User: Which surface does this minibinder cover on its target, a MoaD/ThiS family protein from Euzebya?

Target: MASTTVRLPGVLRPAIGGVREVSVNGTTVREAVEDLCRQHPTLTVRLFDEDGHLRRHVLCVHNGATTRLDDELALADGDELAILPAVSGG

Starting binder: PDLGSPEAVAERMRIVYQLMDALEDGDADALRRLLREIKASPYVSAALEQIAQDTLDYVEARQ

Predicted starting complex, target first:
Amino acid sequence: MASTTVRLPGVLRPAIGGVREVSVNGTTVREAVEDLCRQHPTLTVRLFDEDGHLRRHVLCVHNGATTRLDDELALADGDELAILPAVSGG
Amino acid sequence: PDLGSPEAVAERMRIVYQLMDALEDGDADALRRLLREIKASPYVSAALEQIAQDTLDYVEARQ
Repeated sequence: MASTTVRLPGVLRPAIGGVREVSVNGTTVREAVEDLCRQHPTLTVRLFDEDGHLRRHVLCVHNGATTRLDDELALADGDELAILPAVSGG
Repeated sequence: PDLGSPEAVAERMRIVYQLMDALEDGDADALRRLLREIKASPYVSAALEQIAQDTLDYVEARQ
């Protein structure tokens, strides 16, 4: 189990009381993003579709590398995560 | 270069945070400067460069 923070984009700020970063826990990056959504349930529909996949317009960045959360990326203490919108649509 | 080093990770995440701020502000000049930094950096992947370029294109399309 690792602890880290997730930096959130300004478009999500109103849904989480104006904070820019949330402390999360997980053994994988996906678990950490799921922990984010447990802490802030309003984010679930913004980040994940009905099937539990990350929405096409949402990017997760782990230590500077993008991930769609479809694999088991291990999370370590001191890792850095960010969520940002995919502006080029796909 | 050692792309897994703490320095490389920190540089990539600094770029990501600056990209997020510039997008939020709609600041095309900041994005152009950041893209130049990205092209000069030994630590930044083609994927992150493409994200920065797409972000610049998005912001410029709205001006």

Advisor: It covers a patch of target strands, including R7, L59 and L84, bordered by the stretch from P9 to R13, the loop at N63 and the tail around V87. Binder helices 1 and 3 make the contacts. All structures and binding changes here are computed predictions, not measurements.

User: Binder E7, in helix 1, has no steady contact with the target. Does binding get worse or better with E7->A?

Advisor: Most likely neither. Alanine makes no steady contact either, so the interface probably has little use for this side chain. The starting design remains the baseline, the best so far.

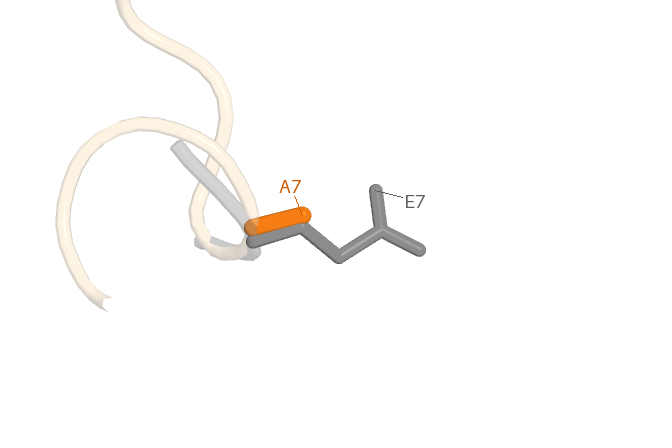
E7->A, with the old side chain gray and the new one orange; target residues, blue in these close-ups, are too distant to appear. Each close-up shows one of several predicted models, with close polar atoms joined by dashes; the text counts only contacts that most of the models share.

User: Binder E24 in helix 1 forms a salt bridge with target R13, and Y58 in helix 3 rests against target V87. Does E24->P + Y58->T improve or worsen binding?

Advisor: It is predicted to worsen it sharply, so the baseline stays. P24 meets target V11 but loses the salt bridge, while T58 still reaches V87. Binder R12 switches its backbone hydrogen bond from target N63 to G64, and binder M20 leaves target L84. The lost charge, proline's strain on a helix and the missing ring could all contribute.

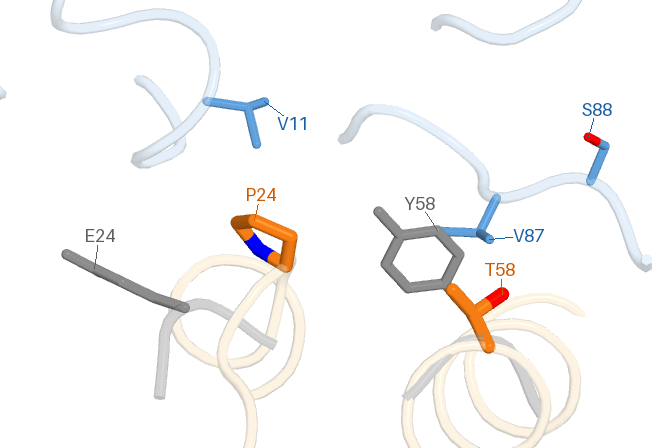
E24->P + Y58->T near target V11, V87 and S88, with the old binder laid onto the new pose.

User: In helix 3, binder L48 grazes target G64, and Y58 lies on target V87. Is L48->I + Y58->N predicted to improve on the baseline?

Advisor: No, it is a step backward and is dropped. I48 settles against target T66 and binder I51 gains target L84, but N58 only skims V87. A small polar group may cover valine poorly, though the two mutations cannot be separated.

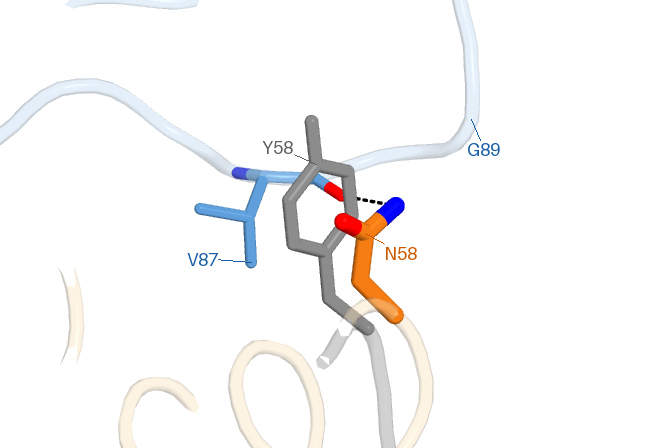
Y58->N beside target V87 and G89.

User: Binder T55, also in helix 3, just brushes target V87. Is binding worse or better with T55->Y?

Advisor: Better, most likely, and this design becomes the baseline. Tyrosine lies against target P85 and V87 and hydrogen-bonds to the P85 backbone, although binder M20 loses target A82. The ring probably covers nonpolar surface that threonine cannot reach, with the hydrogen bond fixing it in place.

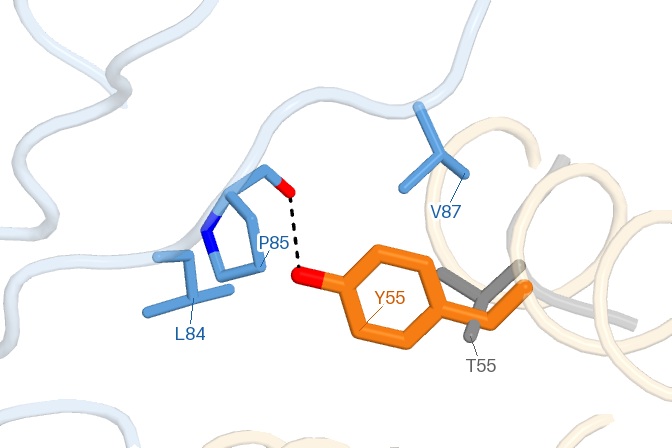
T55->Y with target L84, P85 and V87.

User: Binder D21 and E24 form salt bridges with target R20 and R13, respectively. Does D21->W + E24->T improve binding or worsen it?

Advisor: It worsens it greatly in the prediction, and neither is kept. W21 leans on R20, T24 hardly reaches target G10, and binder I51 picks up target L84. Both salt bridges vanish, plausibly leaving the arginines without acidic partners, but either mutation could dominate.

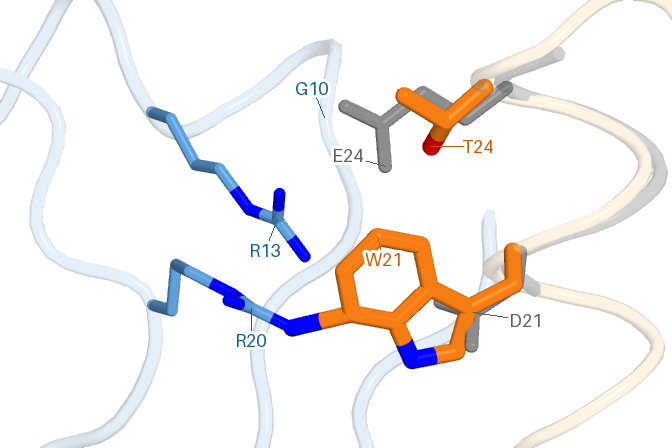
D21->W + E24->T near target G10, R13 and R20.

User: Binder M13 in helix 1 sits against target N63 and E80. Is M13->F expected to beat the baseline?

Advisor: No, it falls far behind and is discarded. Phenylalanine contacts target R7 and E80, and the pose shifts. Binder V9 and R12 abandon the target's N63 loop for E80, while binder Y17 gains target R20. A rigid ring may not fit where flexible methionine does, displacing the helix.

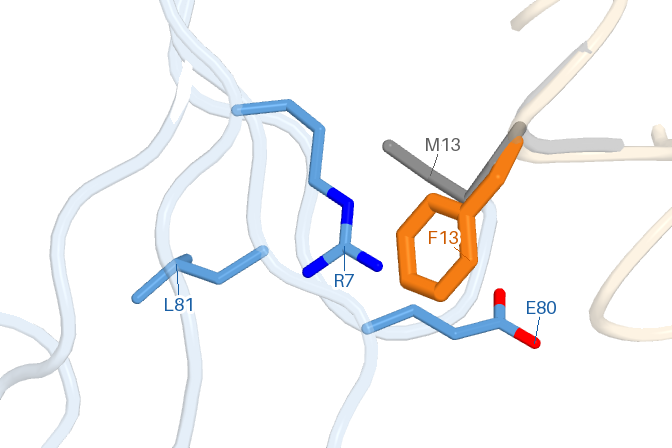
M13->F near target R7, E80 and L81, with the old binder laid onto the new pose.

User: Binder M20 in helix 1 nestles among target R7, L8 and L84. Does binding get worse or better with M20->Y?

Advisor: Much worse, most likely, so methionine stays. Tyrosine keeps L84, touches target P9 and hydrogen-bonds to the target G10 backbone, but gives up R7 and L8. The site seems to suit a pliable nonpolar chain, and the new bond apparently cannot make up for a poorer fit.

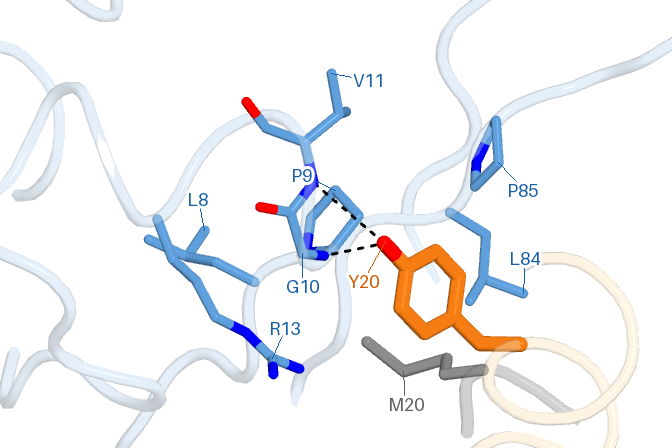
M20->Y among target L8, P9, G10, L84 and P85.

User: Binder A47 in helix 3 grazes target T66, while Y55 holds target P85 and V87. Does A47->K + Y55->T improve or worsen binding?

Advisor: It is expected to worsen it, leaving the baseline unchanged. K47 rests on T66, but T55 loses P85 and only brushes V87. Binder M20 regains target A82, while binder V16 and D54 lose target L84 and S88. Undoing the earlier tyrosine gain is a likely cause, although lysine's own effect is unknown.

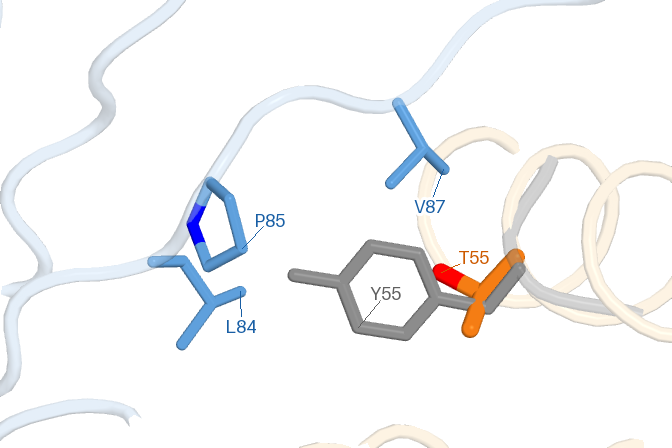
Y55->T with target L84, P85 and V87.

User: Binder Y17 in helix 1 touches target R7 and E80, hydrogen-bonding to the latter. Is Y17->L a predicted improvement on the baseline?

Advisor: No, it is roughly equal, and tyrosine is retained. Leucine keeps R7 and loses E80. This suggests that the hydrogen bond adds little and that nonpolar contact with the arginine suffices.

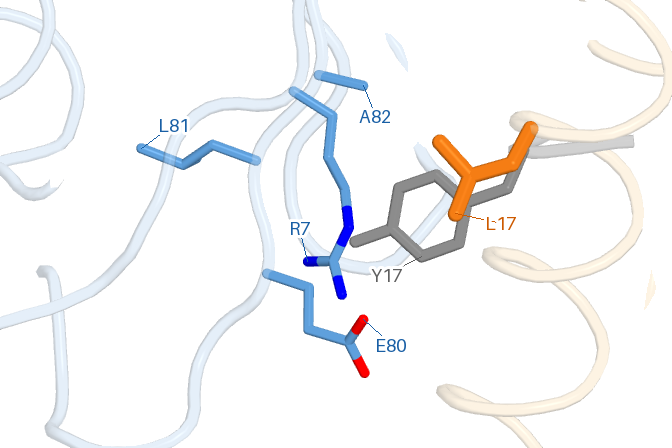
Y17->L near target R7, E80 and A82.

User: Binder E24 pairs with target R13. Is binding worse or better with E24->D?

Advisor: Better, most likely, making this the new baseline. Aspartate preserves the salt bridge and adds a hydrogen bond to the target G10 backbone. Being one carbon shorter, it seems to place its carboxylate where it can serve both partners.

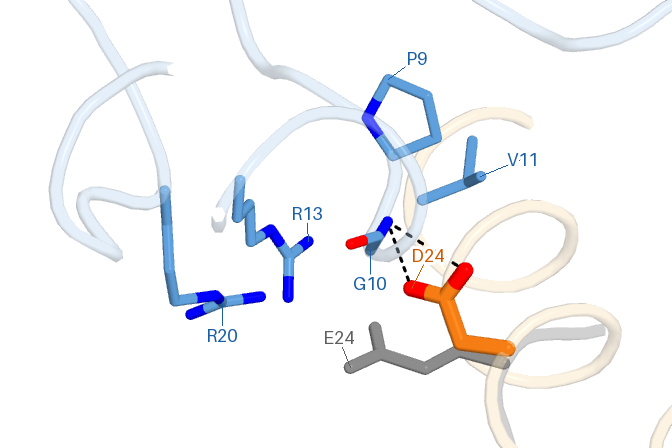
E24->D with target G10, R13 and R20.

User: Binder L48 has only slight contact with target G64. Does L48->M improve or worsen binding?

Advisor: Neither; it looks neutral in the model and is not adopted. Methionine skims target G64 and T66, probably burying too little surface to matter.

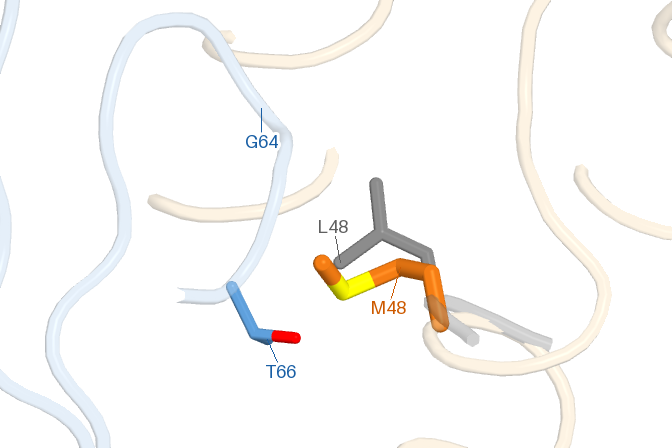
L48->M beside target G64 and T66.

User: Binder D54 in helix 3 lightly touches target V87 and S88. Is D54->S predicted to do better than the baseline?

Advisor: No, about the same, so aspartate stays. Serine just reaches V87, and binder I51 gains target L84. The charge seems unimportant at this edge.

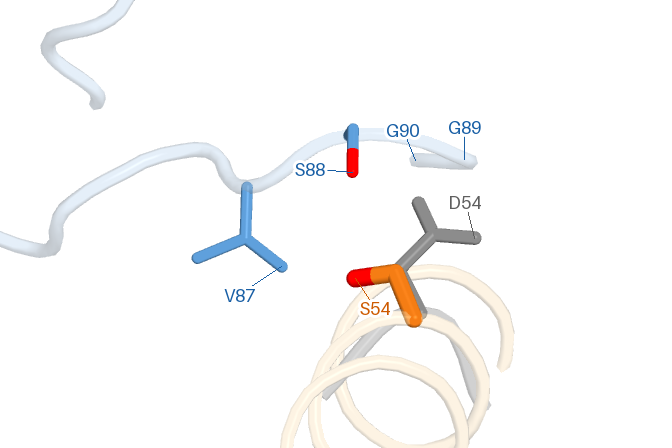
D54->S near target V87, S88 and G89.

User: Binder V44, in a loop, has no steady target contact, and A47 grazes target T66. Does binding get worse or better with V44->A + A47->R?

Advisor: Better, most likely, and both mutations enter the baseline. A44 still makes no steady contact, and R47 only brushes target L59 and T66. Such faint contacts do not explain the gain, and neither mutation can be credited alone.

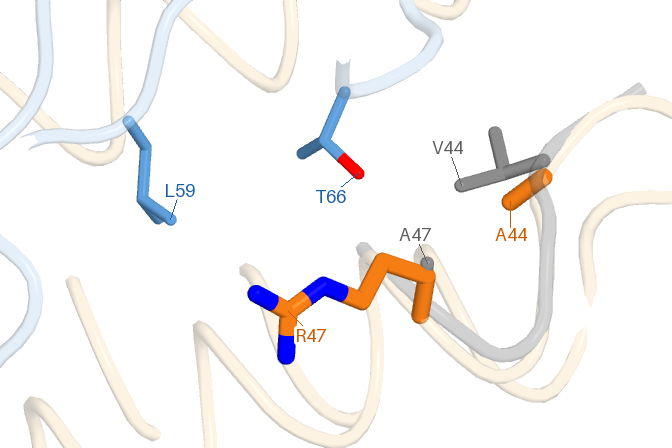
V44->A + A47->R, with target L59 and T66.

User: Binder D21 forms a salt bridge with target R20. Does D21->S improve binding or worsen it?

Advisor: Neither; the prediction is essentially level, and D21 remains. Serine has no steady target contact, so this salt bridge appears dispensable. The earlier setback with D21->W + E24->T may therefore owe more to tryptophan's bulk or the loss of the acid at 24.

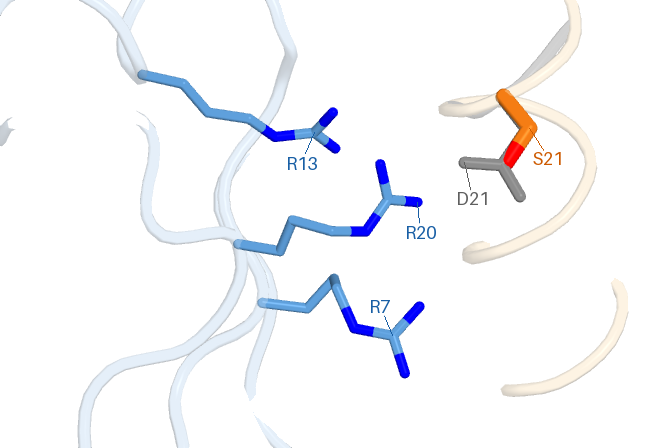
D21->S near target R7, R13 and R20.

User: In this baseline, binder D54 just grazes target V87. Is D54->E expected to be an improvement?

Advisor: No, it is roughly equal and is not carried forward. Glutamate touches and hydrogen-bonds to target S88, and binder L23 gains target V87. A bond to a probably mobile tail may be worth little, consistent with serine also being neutral here.

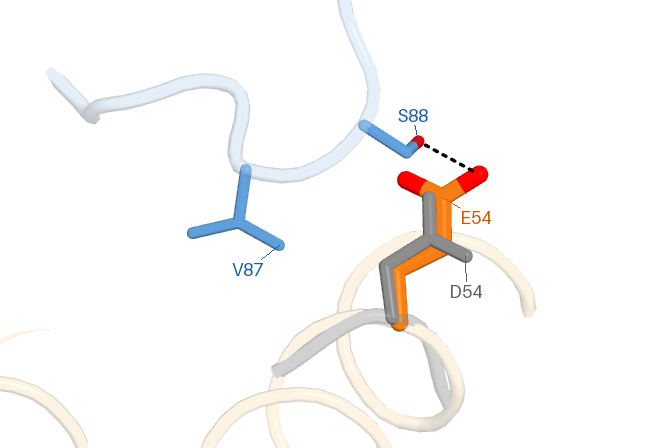
D54->E beside target V87 and S88.

User: Binder R12 in helix 1 hydrogen-bonds to the target N63 backbone and lies against G64, while binder D21 pairs with target R20. Is binding worse or better with R12->H + D21->Y?

Advisor: Far worse, most likely, so the baseline holds. H12 keeps G64 but loses the hydrogen bond. Y21 leans on R20 and hydrogen-bonds to target R7. Binder M13 gains target V61, and binder D24 swaps its salt bridge from target R13 to R20. Histidine's shorter reach or a ring disturbing the arginines could each be responsible.

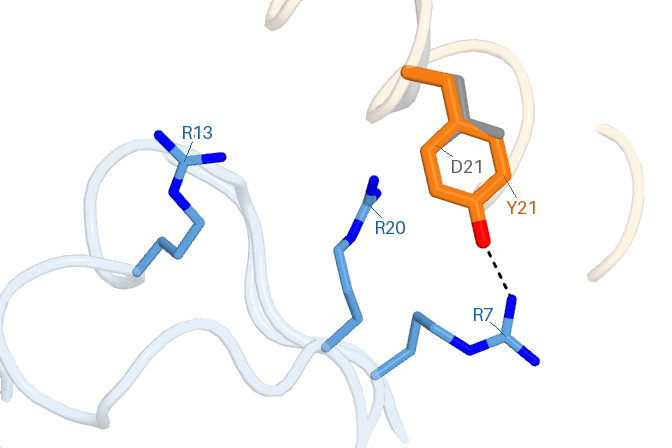
D21->Y with target R7, R13 and R20.

User: Which design is best overall, and what does this target want from a binder?

Advisor: The best carries T55->Y + E24->D + V44->A + A47->R. It is predicted to bind far better than the start, with a confidently modelled interface.

Final binder: PDLGSPEAVAERMRIVYQLMDALDDGDADALRRLLREIKASPYASARLEQIAQDYLDYVEARQ

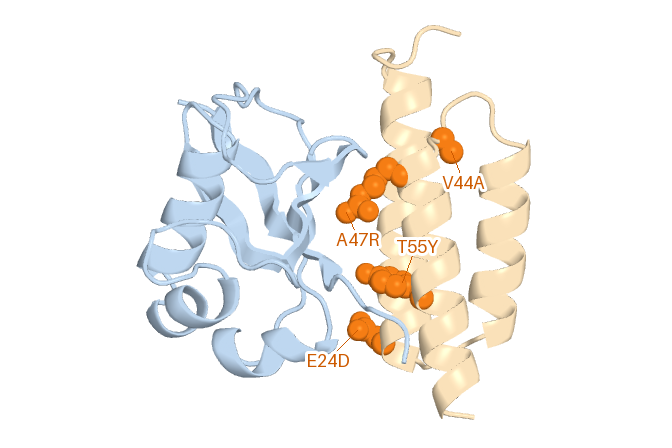
The final complex, with the target pale blue, the binder pale orange and side chains that differ from the start as orange spheres.

The predictions favor flexible methionines at binder positions 13, against target N63 and E80, and 20, against target R7, L8, P9 and L84. They also favor a short acid at binder 24, linking target G10 and R13, and tyrosine at binder 55, covering target P85 and V87. Binder R12 at the target's N63 loop and Y58 on V87 look worth keeping, and A44 with R47 helps as a pair, though these positions change only in combinations.

Binder positions 7, 17, 48 and 54 tolerate the single mutations tried, and 21 accepts serine. The predictions argue against the aromatic replacements tried at 13 and 20 and, less certainly, against large rings at 21 or losing the acid at 24. An extra hydrogen bond is no guarantee: it appears to help where the side chain also keeps or extends its existing fit.